Interviewer: The target is a rhodanese domain-containing protein from Aspergillus.

Target sequence: MGQGSTKSYQALLMFRPLPLLHSPPASLQKKLILVDVREPVELTSTGIIPTAVAVPLASQPDALFLTPDEFETRFGYPKPGIEEEGDIIFYCKAGVRAKTAAQLAVQAGYNPDRIGVYEGSWLDWADKGGRVEKWEGGVDL

Starting binder: QNLSPKIKLMIEMFRINANPNLGSEEKKKKILEEAKKIGVKLDKKIVEDFKKDPSPDPEFIQKLFEYVKKQ

Here is the predicted structure of the unmutated complex.
């Protein structure tokens, strides 16, 4: 039952005109909230998918359990998926961390119907020539 | 933040599983050690099944993760 969702998210991400959102198709107007759960050294080395929010879960594995105020205090930006509607899509390097991150998100109170995993993650994105933004080293903790 | 023992263990399981320097047996050992430290009582049969599980890392960790989640 879940086999098709990974490909759907991949296609939507690859076709989204992220820096120039002039007139996106209606199917791309559904908000996707990308969460990159890789560590800062990985982000500095490779960059990040445009619009993704960095939540480095190996070093900060309690992050999703923080209240919105606690999260913003620790990371310096809003907790993803609280004020926004739409699906929350986790990715990492190869997808393994992202699968467990999605399970943590459910336990943290996110609606399971919103949660997705980009199973190919960074390796697939880079392999397919996806757009990359430089990650500037992140959070004022 | 007052996280339940269940959630604390799930957090530590994520941290251990994410460590690229640990082999499967080390991960299993560390997870069981953390459960003891945190005070999560795991059923004896579940622990023995976990120790013997021949599955790859992501799979055996997910099985225990689901069990802990249901507690």
């Amino acid at each position: 039952m879940g086999q098709g969702s990974t490909k759907s998210y991949q296609a939507l991400l690859m076709f989204r005109p992220l820096p120039l959102l002039h007139s996106p198709p209606a199917s791309l107007q559904k908000k996707l909230i990308l969460v990159d759960v890789r560590e800062p050294v990985e982000l500095t080395s490779t960059g990040i998918i445009p619009t993704a929010v960095a939540v480095p879960l190996a070093s900060q594995p309690d992050a999703l359990f923080l209240t919105p105020d606690e999260f913003e205090t620790r990371f310096g930006y809003p907790k993803p998926g609280i004020e926004e509607e739409g699906d929350i899509i986790f990715y990492c390097k190869a997808g393994v961390r992202a699968k467990t991150a999605a399970q943590l998100a459910v336990q943290a109170g996110y609606n399971p119907d919103r949660i997705g995993v980009y199973e190919g993650s960074w390796l697939d994105w880079a392999d397919k020539g996806g757009r990359v933004e430089k990650w500037e080293g992140g959070v004022d903790l | 933040q007052n996280l339940s023992p269940k959630i604390k263990l799930m957090i530590e399981m994520f941290r251990i599983n994410a460590n690229p320097n640990l082999g499967s047996e080390e991960k299993k050992k560390k997870i069981l050690e953390e459960a003891k430290k945190i005070g999560v009582k795991l059923d004896k049969k579940i622990v023995e099944d976990f120790k013997k599980d021949p599955s790859p890392d992501p799979e055996f960790i997910q099985k225990l993760f689901e069990y802990v989640k249901k507690q």

Designer: All structures and binding effects here are predictions from computer-modelled interfaces, not measurements.

Interviewer: The first step is L3I. The binder's Leu3, in a loop, rests against the target's Phe65. How does the swap compare with the starting design?

Designer: It probably underperforms, and the binder can no longer be placed reliably. Isoleucine is just as hydrophobic, but it branches nearer the backbone, which may fit the aromatic ring less well. The starting design remains the incumbent, our best so far.

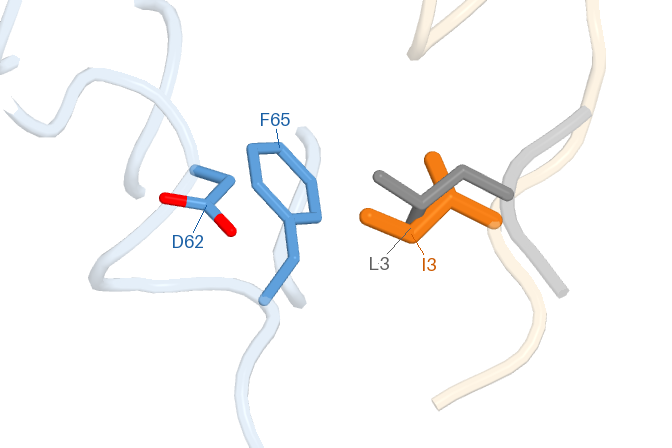
L3I beside the target's Asp62 and Phe65, with the old side chain gray, the new one orange and target residues blue. Dashes in these pictures mark polar contacts in a single prediction; the text follows the consensus of the predictions, so the two can differ.

Interviewer: The binder's Asp57, in helix 4, has no consistent contact with the target. Would D57M disrupt binding?

Designer: No, it is predicted to enhance binding, and it is carried forward. Methionine makes no consistent contact either, so the interface doesn't explain the gain. Removing a charge or changing the helix locally might help indirectly.

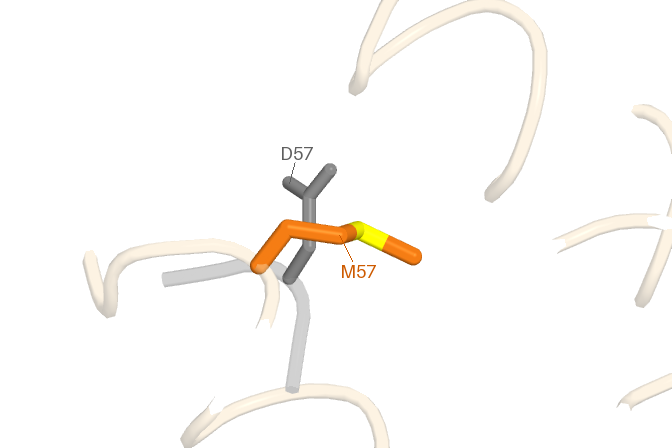
D57M, with no target residue near enough to draw.

Interviewer: Also in helix 4, the binder's Gln62 lies against the target's Lys99. Describe the consequence of Q62H.

Designer: Decline, and a large one in the prediction, so glutamine stays. The variant has no dependable bound position. A rigid ring may be unable to follow the lysine as a flexible glutamine can.

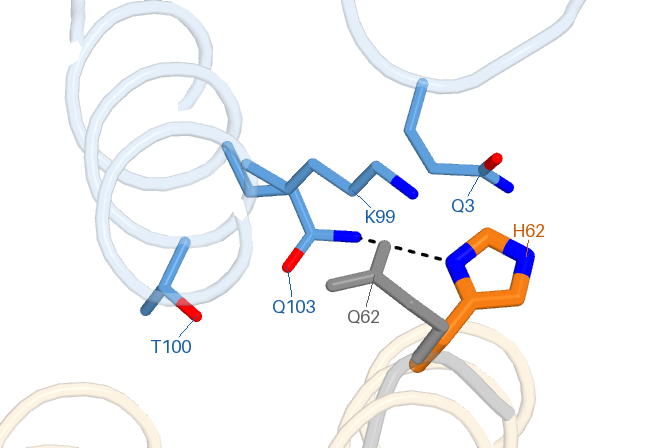
Q62H with the target's Gln3, Lys99, Thr100 and Gln103.

Interviewer: Near the end of that helix, the binder's Lys69 touches the target's Gln107. Is K69A an improvement?

Designer: Yes, a predicted improvement, and it joins D57M in the incumbent. Ala69 forms a backbone hydrogen bond to Gln107. The binder's Lys6 also hydrogen-bonds to Gln107, and its Met10 reaches the target's Leu104. Trimming the long side chain may let the binder settle closer to this target helix.

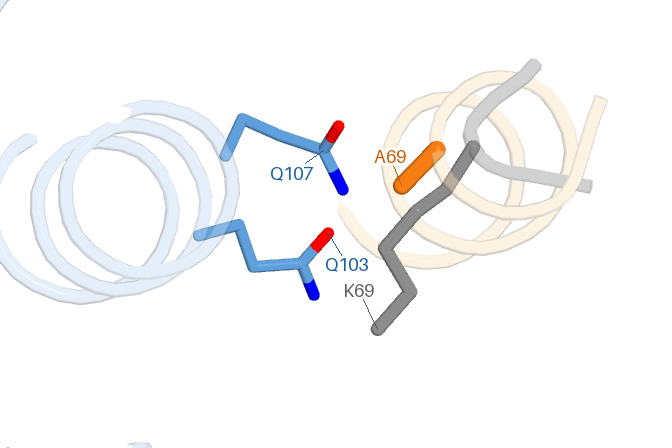
K69A with the target's Gln103 and Gln107.

Interviewer: In helix 1, the binder's Met10 now meets the target's Gln103, Leu104 and Gln107. True or false: M10F binds less tightly than the incumbent.

Designer: True, far less tightly by the prediction, so methionine is kept. No convincing complex emerges. Methionine can bend along the surface of a helix, whereas a broad, stiff ring probably cannot fit the same space.

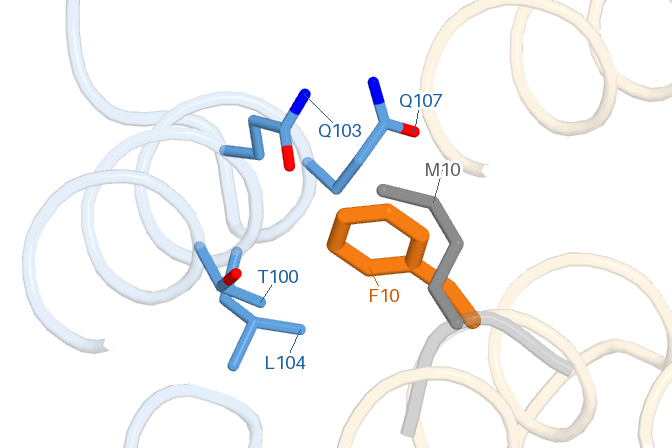
M10F with the target's Thr100, Gln103, Leu104 and Gln107.

Interviewer: The binder's Pro56 sits in a loop and has no lasting contact with the target. How does P56F compare?

Designer: It probably underperforms the incumbent and is dropped. Phenylalanine finds no lasting contact either, so the contacts offer no explanation. Proline restricts the backbone, and it may help shape the approach to helix 4.

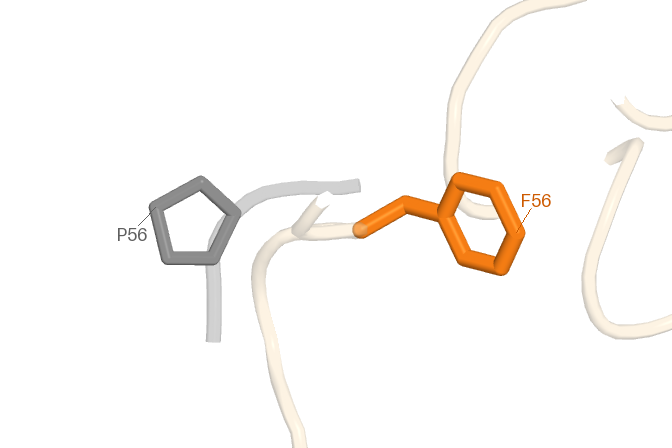
P56F, with the old binder laid onto the new pose and no target residue close enough to show.

Interviewer: Q62H comes up again, now with Ala69 in place. The binder's Gln62 still touches the target's Lys99. Would the swap disrupt binding here?

Designer: Yes, predicted binding is badly disrupted, and glutamine stays. Again the binder's placement is uncertain. Shortening residue 69 does not appear to make histidine any easier to accommodate.

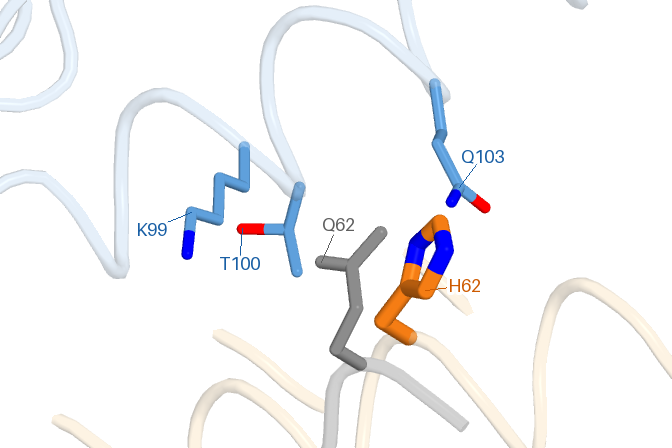
Q62H laid onto the earlier design's pose, with the target's Lys99, Thr100 and Gln103.

Interviewer: Back in helix 1, the binder's Ile7 leans on the target's Phe65. What is your verdict on I7F?

Designer: Decline. The predicted loss is large, no reliable pose is found, and isoleucine is retained. Two aromatic rings can pair well, but only with room and a suitable angle. This spot probably suits a more compact side chain.

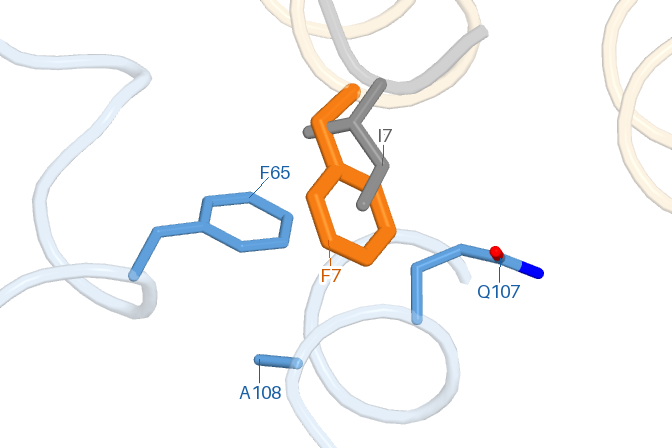
I7F laid onto the earlier design's pose, with the target's Phe65, Gln107 and Ala108.

Interviewer: One turn along, the binder's Ile11 nestles against the target's Pro61, Asp62 and Phe65. Is I11M an improvement?

Designer: No, it is a big predicted setback and is discarded. The model cannot settle on a binding arrangement. Methionine keeps the greasy character, but its flexible, unbranched chain may fill this site less snugly.

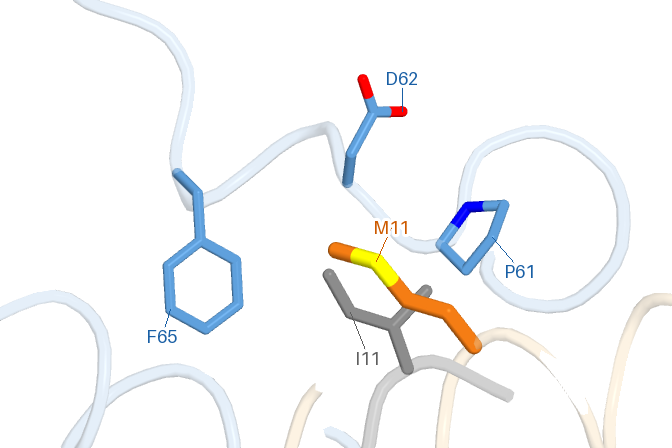
I11M with the target's Pro61, Asp62 and Phe65.

Interviewer: I11L replaces that same isoleucine, with those same partners. True or false: it binds less tightly than the incumbent.

Designer: True, it is predicted to bind much less tightly, again without a trustworthy pose. Ile11 stays. Leucine has the same atoms arranged differently, so the two swaps together suggest that this site needs isoleucine's particular shape, with its branch close to the backbone.

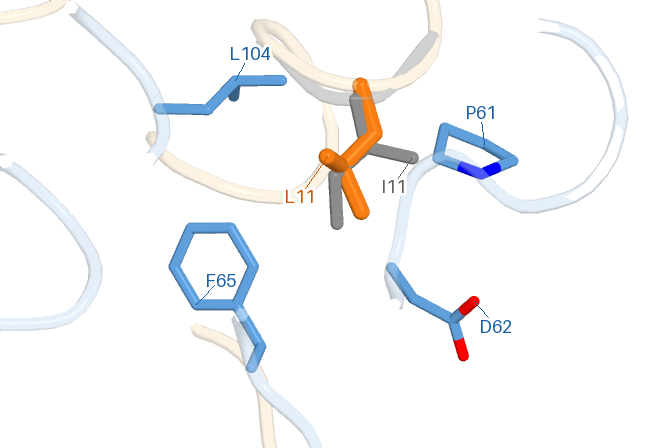
I11L with the target's Pro61, Asp62, Phe65 and Leu104.

Interviewer: The binder's Ala69 has that backbone hydrogen bond to the target's Gln107. How do you rate A69M?

Designer: It probably underperforms by a wide margin, so alanine remains. Met69 touches Gln107, but the hydrogen bonds from the binder's Lys6 and residue 69 disappear. The binder's Met10 trades the target's Gln107 for Thr100, and its Phe14 loses the target's Arg97. New contacts, from the binder's Ile7 to Gln107 and its Gln62 to Gln103, apparently don't compensate. Both lysine and methionine trail alanine here, which suggests that length gets in the way.

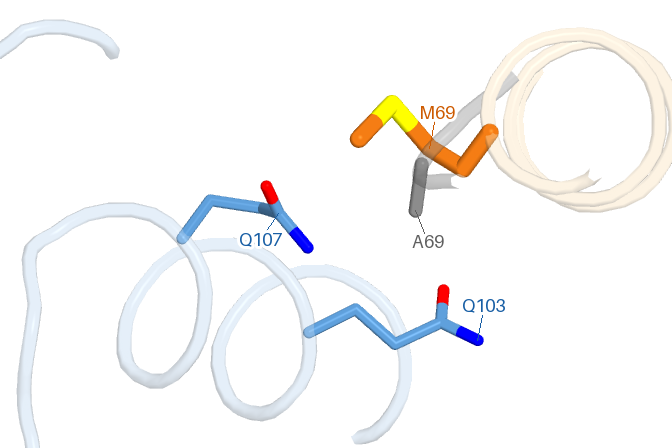
A69M with the target's Gln103 and Gln107.

Interviewer: The binder has its own Phe65, in helix 4, lying across the target's Thr100, Gln103 and Leu104. Would F65V disrupt binding?

Designer: No, predicted binding is greatly enhanced, and the swap enters the incumbent. Val65 keeps Thr100 and Gln103 but gives up Leu104. The binder's Glu59 and Gln62 now reach the target's Val96, and its Ile7 reaches Gln107. Meanwhile Lys6 loses its hydrogen bond, and the binder's Phe14 leaves the target's Ala58 and Arg97. The bulky ring may have been propping helix 4 away from a better fit.

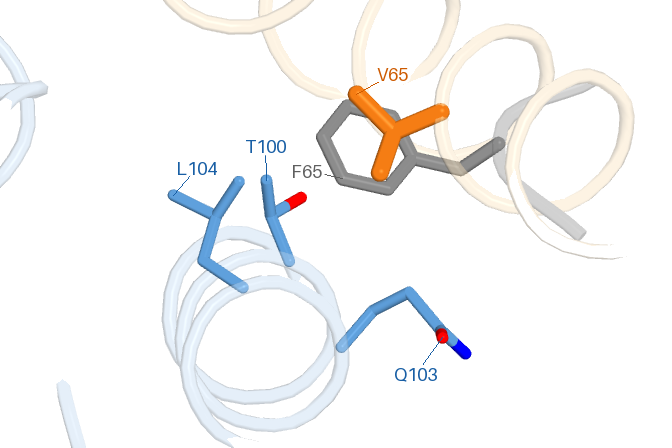
F65V with the target's Thr100, Gln103 and Leu104.

Interviewer: In helix 1, the binder's Phe14 now sits among the target's Leu57, Pro61 and Thr100. Sum up F14Y.

Designer: Decline, a steep one as modelled, so phenylalanine stays. The bound position becomes uncertain. Tyrosine adds only a hydroxyl, but in a largely nonpolar pocket that group may lack both space and a hydrogen-bond partner.

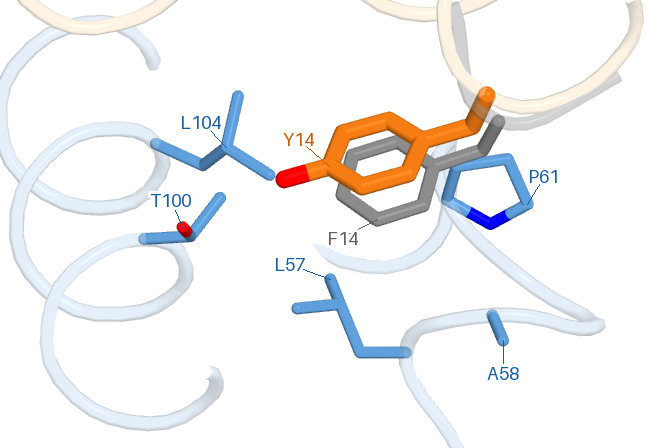
F14Y with the target's Leu57, Ala58, Pro61, Thr100 and Leu104.

Interviewer: The binder's Leu3 still rests on the target's Phe65. Is L3F an improvement?

Designer: No, it is predicted to be on par, and the incumbent keeps leucine. Phe3 holds the same contact, while the binder's Ile7 loses the target's Gln107. This loop position seems to tolerate extra bulk. Leucine and phenylalanine both branch farther from the backbone than isoleucine, which could explain why they fare better here.

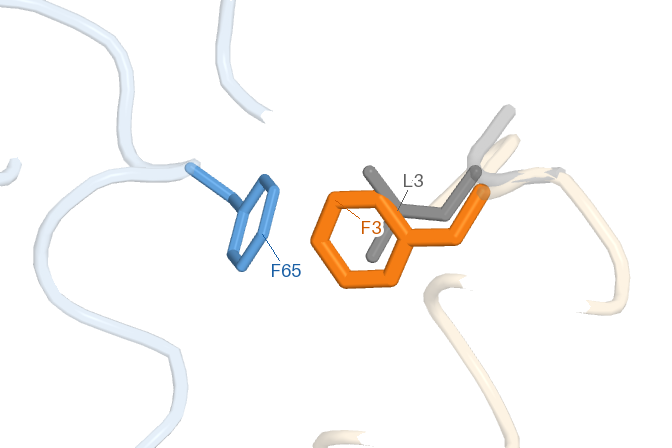
L3F with the target's Phe65.

Interviewer: In helix 4, the binder's Ile61 only grazes the target's Thr100. True or false: I61F binds less tightly.

Designer: True, the computed drop is large, and isoleucine is kept. Phe61 makes no persistent target contact. The binder's Phe14 gains the target's Leu104, its Gln62 gains Thr100, and Ala69 forms a backbone hydrogen bond to Gln107, but its Glu59 loses Val96. The ring may disturb the binder's own core and shift the helix. Extra contacts need not mean a better fit.

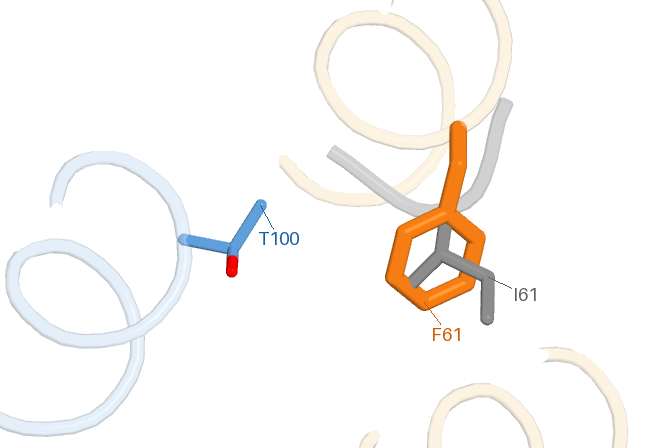
I61F with the target's Thr100.

Interviewer: The binder's Val65 touches the target's Thr100 and Gln103. How does V65M measure up?

Designer: It probably underperforms the incumbent severely, with no credible docked arrangement, so valine stays. Methionine reaches farther than valine, as phenylalanine does. Both results fit the idea that this stretch of the target's helix leaves room only for a short side chain.

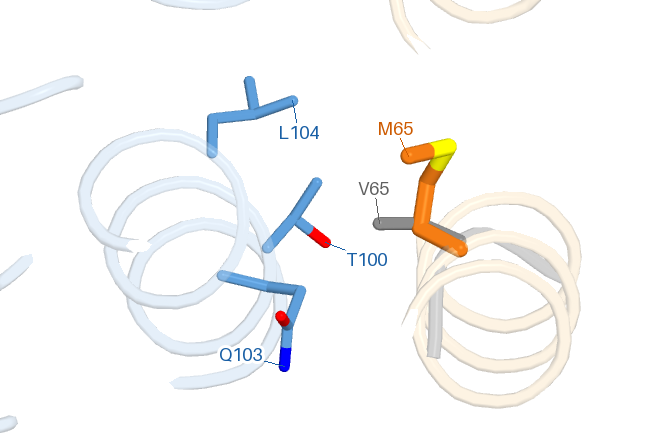
V65M laid onto the earlier design's pose, with the target's Thr100, Gln103 and Leu104.

Interviewer: The binder's Arg15, in helix 1, just brushes the target's Asp62. Would R15A disrupt binding?

Designer: Yes, binding is predicted to suffer heavily, and arginine is retained. The variant cannot be positioned with any certainty. So light a contact hardly explains the loss, though a positive charge can attract an aspartate without close packing.

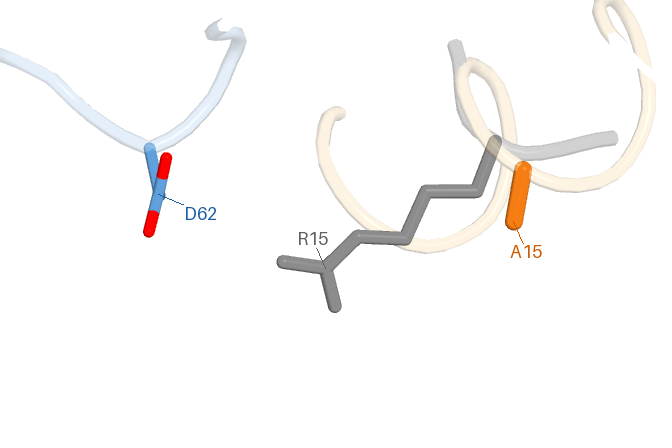
R15A laid onto the earlier design's pose, with the target's Asp62.

Interviewer: Which design comes out best overall?

Designer: The one carrying D57M, K69A and F65V. It is predicted to bind far better than the start, and its interface is modelled with confidence.

Final binder: QNLSPKIKLMIEMFRINANPNLGSEEKKKKILEEAKKIGVKLDKKIVEDFKKDPSPMPEFIQKLVEYVAKQ

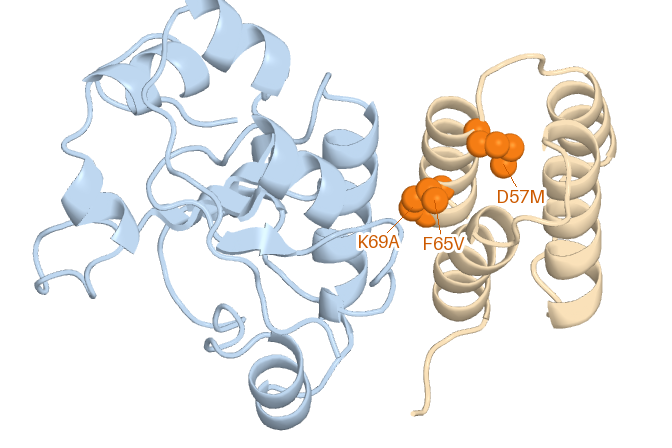
The final complex, with the target pale blue, the binder pale orange and the side chains that differ from the start as orange spheres.

Interviewer: So what does this target want from a binder?

Designer: The predictions favor closely fitted hydrophobic side chains on helix 1. The binder's Ile7 and Ile11, helped by leucine or phenylalanine at loop position 3, cover the target's Phe65, with Ile11 also meeting Pro61 and Asp62. The binder's Phe14 sits among the target's Leu57, Pro61 and Thr100, and its flexible Met10 lies along Leu104 and Gln107.

On helix 4, they favor small residues, Val65 and Ala69, facing the target's Thr100 and Gln103. The binder's Glu59 and Gln62 reach the target's Val96, and Gln62 also meets Lys99. The binder's Arg15, Pro56, Met57 and Ile61 are preferred to the alternatives tried, despite little or no direct contact.

They disfavor rings at binder positions 7, 10, 61 and 62, long side chains at 65 and 69, and a hydroxyl on the ring at 14. Even conservative swaps, to isoleucine at 3 or to leucine or methionine at 11, weaken predicted binding, so shape seems to matter as much as hydrophobicity.